# Mutating an antibody against a heavy-metal-associated domain

The target is the heavy-metal-associated domain-containing protein from Oecophyllibacter saccharovorans.

Target sequence: MTQQPTLIFPVTGMVCDHCVASLTKALEQVPDVTQVHVTLKPEEAQVTFNPARTTPDALAKTVTAAIIDTGFGTPGPRN

Starting antibody Fv, with each chain numbered sequentially: VH: EVQLVESGGGLVQPGGSLRLSCAASGFTFSSYLIHWVRQAPGKGLEWVGLIYPEVDPEIYDPKFQDRATISADNSKNTAYLQMNSLRAEDTAVYYCARGNHPIIDYWGQGTLVTVSS VL: DIQMTQSPSSLSASVGDRVTITCRASRDIIDIFNWYQQKPGKAPKVLIYYSDSLEEGVPSRFSGSGSGTDYTLTISSLQPEDFATYYCLQLYRTPRTFGQGTKVEIK

Predicted starting complex, target first:
């Protein structure tokens, strides 16, 4: 059994129904991301990734940039 | 009463540098993307870059990436645009604006930068 | 980069006219899109977001439509205060890109 790790990113600025879909679509396009779950309550993005292909620190930088590129805020991953 | 007030514009020699300020009030500064947009006299709007004040990275139009730096000071509710190696074509009114998806809704009044010998 | 092609570049119109301005994106931007009005010496003012949602305080004679790559701003009955330059903006991806503008002038 291979269990893939998940990073959790608090997100700000999601004020609408389209926001979840827009951010989900953007994060699914990040290399080495295998699963994305975006919610409004709590306002966050959960990102599952392949640890054989990237590191948590490298993925966190790429995902943070993607969240900001889509037009939302984040402090980066939660520990 | 969301407000953004740019300052720091003025006359600069070619090759010089300038730091613009964007003082924000009436909203939670750290919760919004801050954009810098410029407009040369008689020309259209041109996006320079953005910052989310709490984190790296700042994101730039590639045209400016080598010579622009956007930063923020959350304790002062202020964003900054540093421009280096200025040329005549950098003459413009520089605006800051706030906005998260799906809207950039509030703009400052702009500050004029003139690059001239 | 996503190119925004705005048409026409300028137009002349009379008070009461119906005015239509178009903006075409070089790729699908899924309605993550604004229309702005700018008067000389002033900052841009947002009119429309999500291609068709009217910002609070904007007169109902302004409307937006379109989806995908093709977007339209309509002023149903032009008023004297509507003579300005109009810009479209995509917010789907960075760099954010504006159309080149449409100047609406009095005939």
């Amino acid at each position: 059994m291979t269990q893939q790790p998940t990073l959790i990113f608090p997100v700000t600025g999601m004020v609408c129904d389209h926001c979840v879909a827009s951010l989900t679509k953007a994060l699914e396009q990040v290399p080495d991301v295998t699963q994305v779950h975006v919610t409004l309550k709590p306002e966050e993005a959960q990102v599952t990734f392949n640890p054989a292909r990237t590191t948590p620190d490298a993925l966190a930088k790429t995902v943070t940039a993607a969240i900001i590129d889509t037009g939302f805020g984040t402090p980066g991953p939660r520990n | 009463e969301v407000q953004l007030v740019e300052s720091g514009g003025g006359l600069v020699q070619p090759g010089g540098s300038l730091r613009l300020s964007c003082a924000a009030s009436g909203f939670t500064f750290s919760s919004y993307l801050i954009h810098w947009v410029r407009q040369a006299p008689g020309k259209g709007l041109e996006w320079v870059g953005l910052i989310y004040p709490e984190v790296d990275p700042e994101i730039y139009d590639p045209k400016f990436q080598d010579r622009a730096t956007i930063s923020a000071d959350n304790s002062k509710n202020t964003a900054y645009l540093q421009m280096n190696s200025l040329r005549a074509e950098d003459t413009a009114v520089y605006y800051c604006a706030r906005g998260n998806h799906p809207i950039i809704d509030y703009w400052g009044q702009g500050t004029l930068v003139t690059v001239s010998s | 980069d996503i190119q925004m092609t705005q048409s026409p570049s300028s137009l002349s119109a009379s008070v009461g006219d119906r005015v239509t301005i178009t903006c075409r994106a070089s790729r699908d931007i899924i309605d993550i899109f604004n229309w702005y009005q700018q008067k000389p010496g002033k900052a841009p003012k947002v009119l429309i977001y999500y291609s068709d949602s009217l910002e609070e305080g904007v007169p109902s004679r302004f409307s937006g439509s379109g989806s995908g790559t093709d977007y339209t701003l309509t002023i149903s009955s032009l008023q004297p205060e509507d003579f300005a330059t109009y810009y479209c903006l995509q917010l789907y991806r960075t760099p954010r890109t504006f159309g080149q503008g449409t100047k609406v002038e009095i005939k």

Every structure and binding effect here is inferred by computation rather than observed in an experiment.

## Candidate 1: H:Ser31Ala and L:Arg96Gln

On the heavy chain, H:Ser31 grazes the target's Thr12 (target residues take no prefix). On the light chain, L:Arg96 hydrogen-bonds to the Asp69 backbone.

With alanine and glutamine in their places, predicted affinity is much lower than for the starting design, and no reliable pose emerges. Glutamine, shorter and uncharged, may serve Asp69 poorly, though either mutation could be responsible.

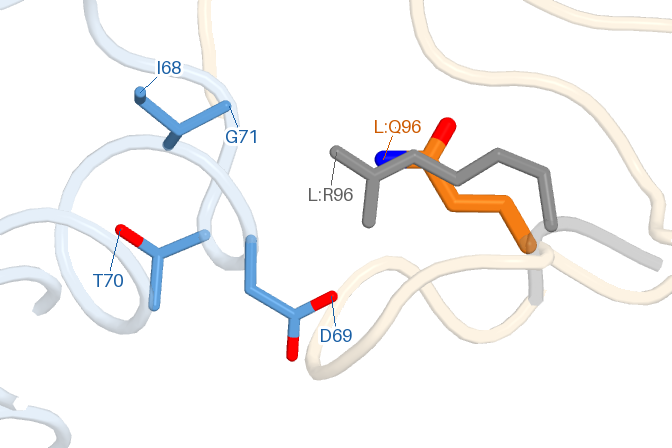
L:Arg96Gln beside target residues Ile68 to Gly71, with the old side chain gray, the new one orange and the target blue. Throughout, dashed lines are the polar contacts of just the one model drawn; the text goes by what most predictions agree on, which may be fewer bonds.

## Candidate 2: H:Tyr52Lys and L:Ile32Leu

H:Tyr52 hydrogen-bonds to Thr12 and rests against Ile68, Gly73 and Thr74. L:Ile32 only brushes Ser22.

Predicted affinity decreases sharply, and the antibody cannot be placed with confidence. A flexible, charged lysine is probably a poor substitute for a ring that offers both a flat packing surface and a hydroxyl.

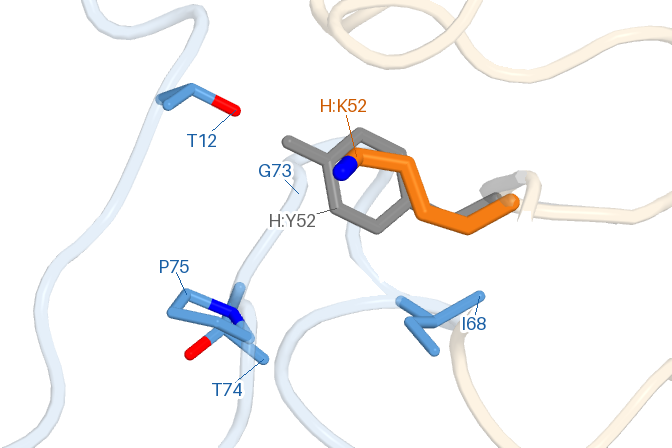
H:Tyr52Lys with Thr12, Ile68 and Gly73 to Pro75.

## Candidate 3: H:Leu33Ile, H:Tyr52Gly and L:Arg96Tyr

H:Leu33 lies against Gly71, H:Tyr52 spans the patch from Thr12 to Ile68, and L:Arg96 reaches the Asp69 backbone.

This combination has far lower predicted affinity and no dependable pose. Glycine removes the tyrosine side chain entirely, which may leave a gap, but the three effects cannot be separated.

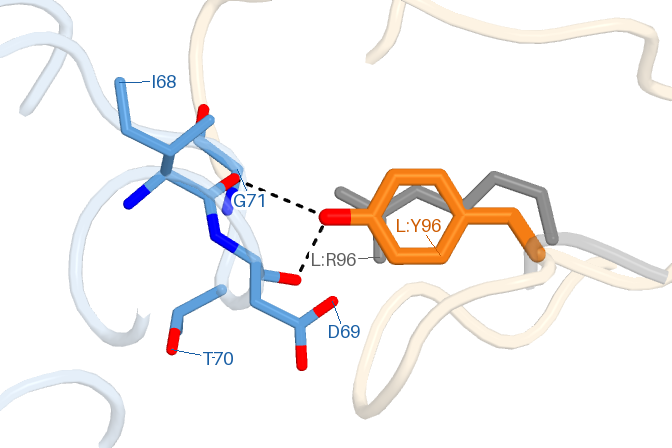
L:Arg96Tyr next to Ile68, Asp69, Thr70 and Gly71.

## Candidate 4: L:Ile30Phe, L:Tyr92Phe and L:Arg93Lys

All three original residues make only glancing contacts: L:Ile30 with Lys25, L:Tyr92 with Lys25 and Asp69, and L:Arg93 with Ala26, Gln29, Asp69 and Thr70.

Predicted affinity increases, and this candidate becomes the current lead, carrying all three mutations forward. Neither phenylalanine touches the target consistently in this model, and L:Lys93 just skims Asp69, so the contacts do not explain the gain.

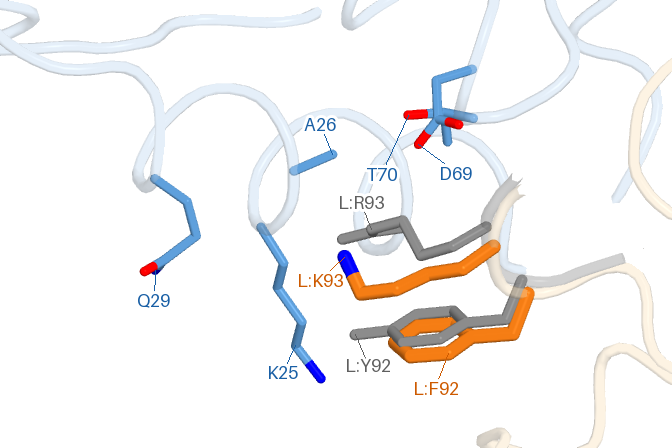
L:Arg93Lys and L:Tyr92Phe with Lys25, Ala26, Gln29, Asp69 and Thr70.

## Candidate 5: H:Tyr52Glu, H:Pro57Ile and H:Gly99Tyr

H:Tyr52 bonds to Thr12 and covers Ile68, while H:Pro57 sits against Ala65. H:Gly99 has no lasting target contact.

Against the current lead, predicted affinity is much lower, and the pose is uncertain. Glutamate puts a charge where a ring used to pack, and replacing proline and glycine may also reshape two loops.

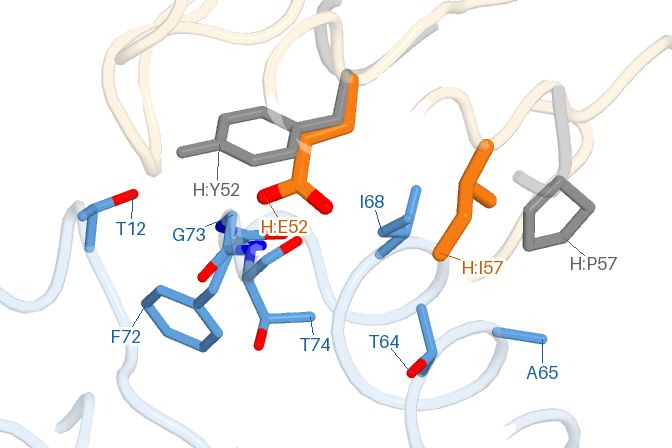
H:Tyr52Glu and H:Pro57Ile, overlaid on the earlier pose, near Thr12, Ala65, Ile68 and Gly73.

## Candidate 6: H:Tyr52Met, L:Tyr50Phe and L:Thr94Asp

H:Tyr52 supplies the bond to Thr12, and L:Tyr50 leans on His18. L:Thr94 nestles against Asp69, hydrogen-bonding to it through both backbone and side chain.

The result is a large decrease in predicted affinity, with no convincing pose. An aspartate facing Asp69 would likely repel it, and methionine has nothing to replace the tyrosine hydroxyl.

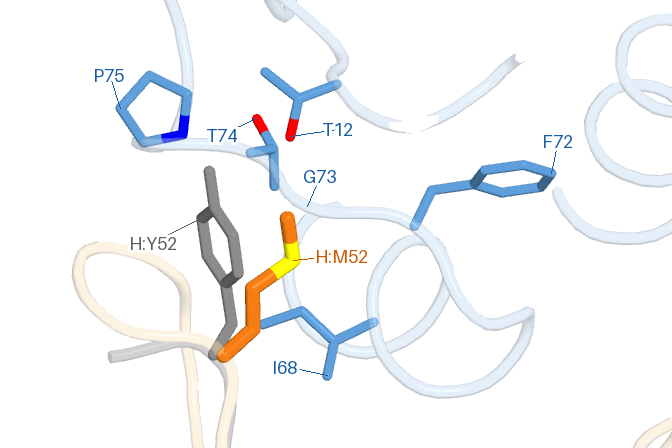
H:Tyr52Met, overlaid on the earlier pose, with Thr12, Ile68 and Phe72 to Pro75.

## Candidate 7: H:Tyr52Asn, L:Tyr50Phe and L:Thr94Ser

The same three residues change: H:Tyr52 by Thr12 and Ile68, L:Tyr50 on His18, and L:Thr94 on Asp69.

Predicted affinity is again far lower. L:Phe50 still meets His18, L:Ser94 keeps both hydrogen bonds, and L:Arg96 even gains a salt bridge to Asp69. H:Asn52, however, loses the Thr12 bond and only grazes Ile68, Phe72 and Gly73, making the loss of that tyrosine the likeliest cause.

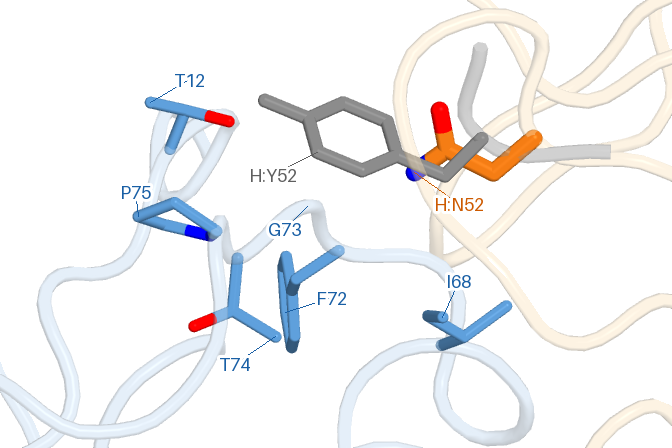
H:Tyr52Asn among Thr12, Ile68 and Phe72 to Pro75.

## Candidate 8: H:Leu33Asp, H:Val55Ile and H:Pro57Ile

H:Leu33 covers Gly71 and H:Pro57 covers Ala65. H:Val55 lightly touches Thr64, Ile68, Thr74 and Pro75.

Predicted affinity decreases steeply, leaving no trustworthy pose. Burying aspartate against a glycine would probably be costly, since the charge loses water without gaining a counter-charge. The two isoleucines may also crowd their loop.

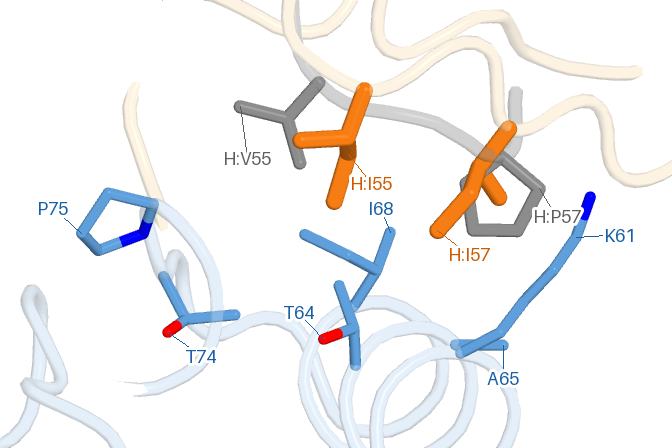
H:Pro57Ile and H:Val55Ile near Thr64, Ala65, Ile68 and Pro75.

## Candidate 9: H:Val55Leu and H:Glu58Ala

H:Val55 skims the surface around Ile68 and Pro75, whereas H:Glu58 makes no consistent contact.

Predicted affinity is lower for this pair. H:Leu55 settles onto Pro75, but H:Pro57 loses its packing with Ala65, as does H:Ile59 with Asp69. One new contact seems to come at the expense of the rest of the loop's fit.

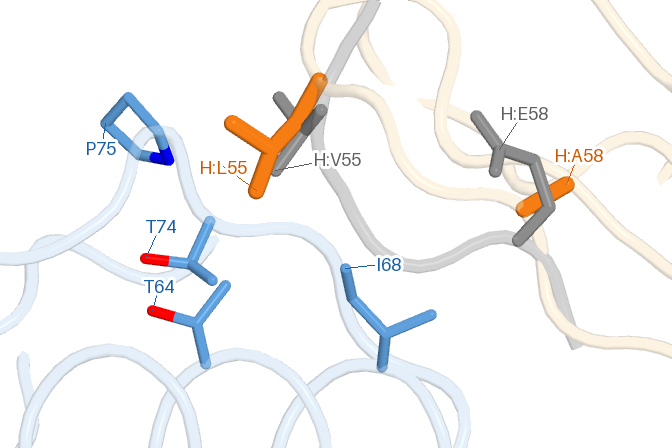
H:Val55Leu and H:Glu58Ala with Thr64, Ile68, Thr74 and Pro75.

## Candidate 10: L:Thr94Ser and L:Arg96Lys

Both original residues engage Asp69: L:Thr94 through packing and hydrogen bonds, L:Arg96 through a bond to its backbone.

Predicted affinity is much higher, and both mutations join the current lead. The hydrogen bonds survive, and L:Lys96 adds a salt bridge to Asp69. Elsewhere, H:Val55 now presses on Ile68, while H:Tyr52 gives up its packing with Thr74.

The smaller pair plausibly fits a hydroxyl and a positive charge around Asp69 more comfortably, although neither mutation is tested alone.

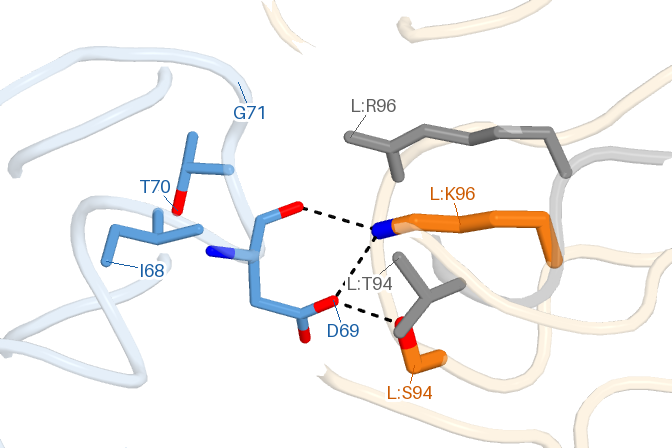
L:Arg96Lys and L:Thr94Ser beside Ile68, Asp69, Thr70 and Gly71.

## Candidate 11: H:Val55Leu and L:Ile32Asp

In the current lead, H:Val55 rests on Ile68 and L:Ile32 brushes Ser22.

These mutations decrease predicted affinity. H:Leu55 trades Ile68 for Pro75, H:Pro57 moves from Ala65 to Ile68, L:Asp32 grazes Thr70, and L:Tyr50 gains a hydrogen bond to Ser22. The lost Ala65 contact echoes candidate 9, suggesting that leucine displaces the loop.

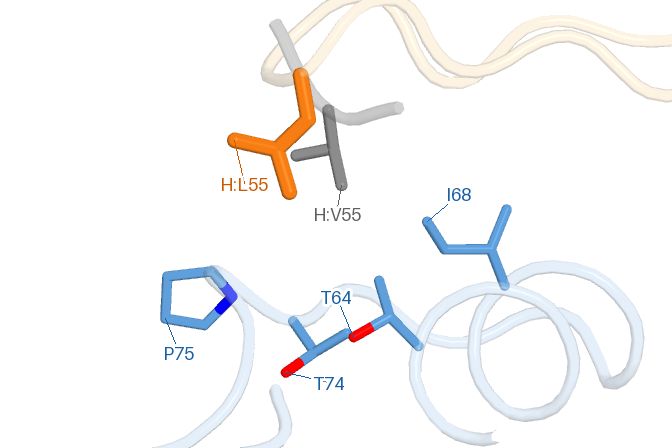
H:Val55Leu alongside Thr64, Ile68, Thr74 and Pro75.

## Candidate 12: H:Tyr52Glu, H:Val55Leu and H:His101Leu

H:Tyr52 and H:Val55 share Ile68. H:His101 tucks against Cys19, Ser22, Thr70, Gly71 and Phe72, hydrogen-bonding to Ser22 and the Thr70 backbone, while its own backbone pairs with that of Gly71.

Predicted affinity is far lower, and the pose shifts. H:Glu52 and H:Leu55 lose steady contact, H:Leu101 keeps only packing with Ser22 and Thr70, and the Asp69 salt bridge disappears. New light-chain contacts with His18 and Gln29 apparently cannot compensate.

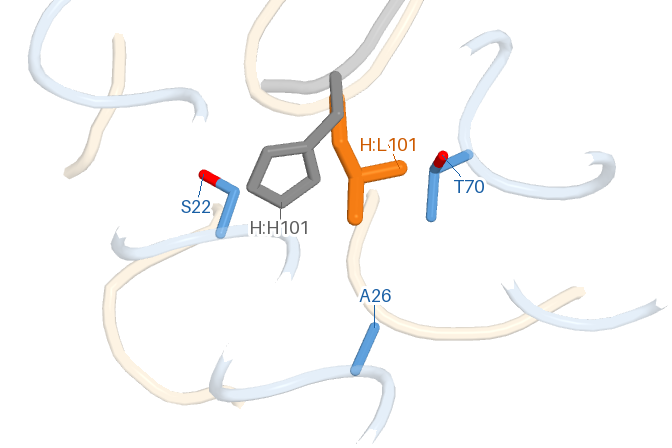
H:His101Leu with Ser22, Ala26 and Thr70, the old binder overlaid on the new pose.

## Candidate 13: L:Phe92Gln, L:Ser94Arg and L:Lys96Met

In the current lead's model, L:Phe92 lies against Ala26 and Gln29, while L:Ser94 and L:Lys96 hold Asp69.

A large decrease in predicted affinity follows, with no reliable pose. Methionine cannot form the salt bridge, and arginine may be too bulky for serine's spot despite its complementary charge.

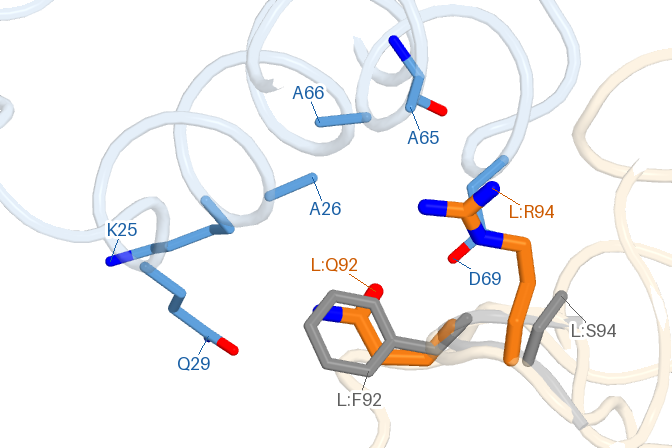
L:Ser94Arg and L:Phe92Gln, overlaid on the earlier pose, near Ala26, Gln29, Ala65 and Asp69.

## Candidate 14: H:Tyr52Trp, L:Tyr50Phe and L:Leu91Phe

H:Tyr52 bonds to Thr12 and covers Ile68 and Gly73. L:Tyr50 meets His18, and L:Leu91 just reaches Asp69.

Predicted affinity is lower. H:Trp52 lies on Phe72 and Gly73 but loses the Thr12 bond and Ile68 packing. L:Phe50 keeps His18, and L:Phe91 skims Asp69 and Thr70. The decrease is milder than in other candidates that replace H:Tyr52, so another aromatic ring may do part of its job.

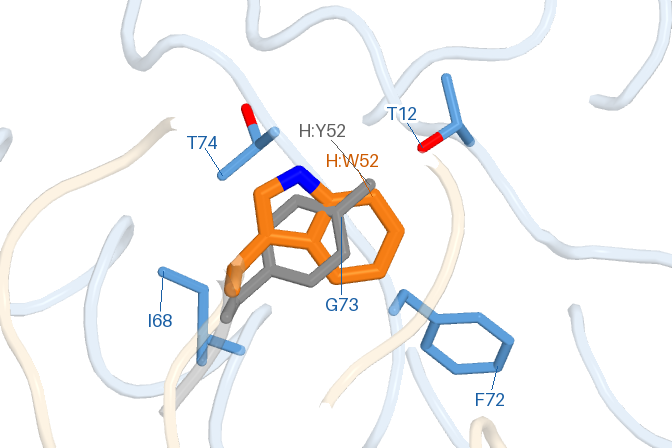
H:Tyr52Trp with Thr12, Ile68 and Phe72 to Thr74.

## Candidate 15: H:Pro57Met, H:His101Tyr and L:Ser94Glu

H:Pro57 touches Ala65, H:His101 links Ser22 to Thr70 and Gly71, and L:Ser94 bonds to Asp69.

Predicted affinity decreases greatly, and the pose becomes uncertain. Tyrosine may overfill the histidine's niche, and glutamate probably repels Asp69.

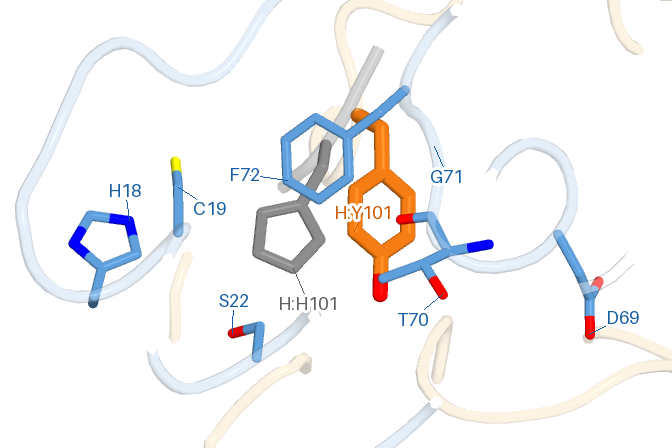
H:His101Tyr, overlaid on the earlier pose, with His18, Cys19, Ser22 and Asp69 to Phe72.

## The final design: L:Ile30Phe, L:Tyr92Phe, L:Arg93Lys, L:Thr94Ser and L:Arg96Lys

Candidate 10, which includes the mutations of candidate 4, is the best overall. Its predicted affinity is much higher than the starting design's, and its interface is modelled with moderate confidence.

Final sequence: VH: EVQLVESGGGLVQPGGSLRLSCAASGFTFSSYLIHWVRQAPGKGLEWVGLIYPEVDPEIYDPKFQDRATISADNSKNTAYLQMNSLRAEDTAVYYCARGNHPIIDYWGQGTLVTVSS VL: DIQMTQSPSSLSASVGDRVTITCRASRDIFDIFNWYQQKPGKAPKVLIYYSDSLEEGVPSRFSGSGSGTDYTLTISSLQPEDFATYYCLQLFKSPKTFGQGTKVEIK

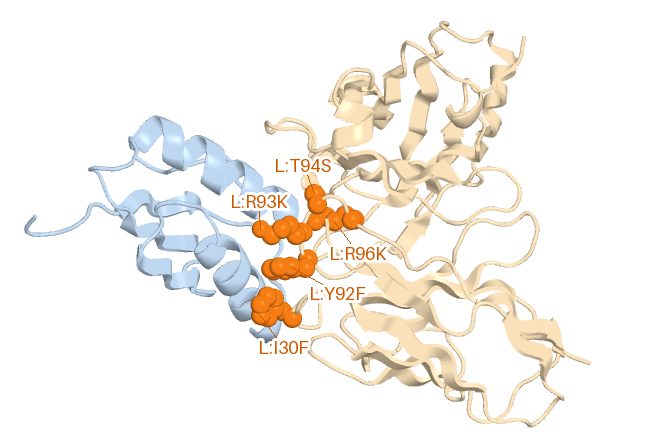
The final complex, with the target pale blue, the binder pale orange and side chains that differ from the start as orange spheres.

## What this target wants from a binder

The predictions favor meeting Asp69 with a small hydroxyl and a positive charge, as L:Ser94 and L:Lys96 do. They also favor keeping two heavy-chain rings that both pack and hydrogen-bond: H:Tyr52 at Thr12, Ile68 and Gly73, and H:His101 between Ser22 and the stretch from Thr70 to Phe72.

Around these, nonpolar H:Leu33, H:Val55, H:Pro57 and H:Ile59 cover Ala65, Ile68 and Gly71. Aromatic L:Phe30, L:Tyr50 and L:Phe92 line the helix from His18 to Gln29.

Because mutations always come in groups, the warnings are tentative. The predictions argue against acids at H:Leu33 or L:Ser94, a neutral residue in place of L:Lys96, extra bulk at H:Val55, and replacing H:Tyr52, H:Pro57 or H:His101.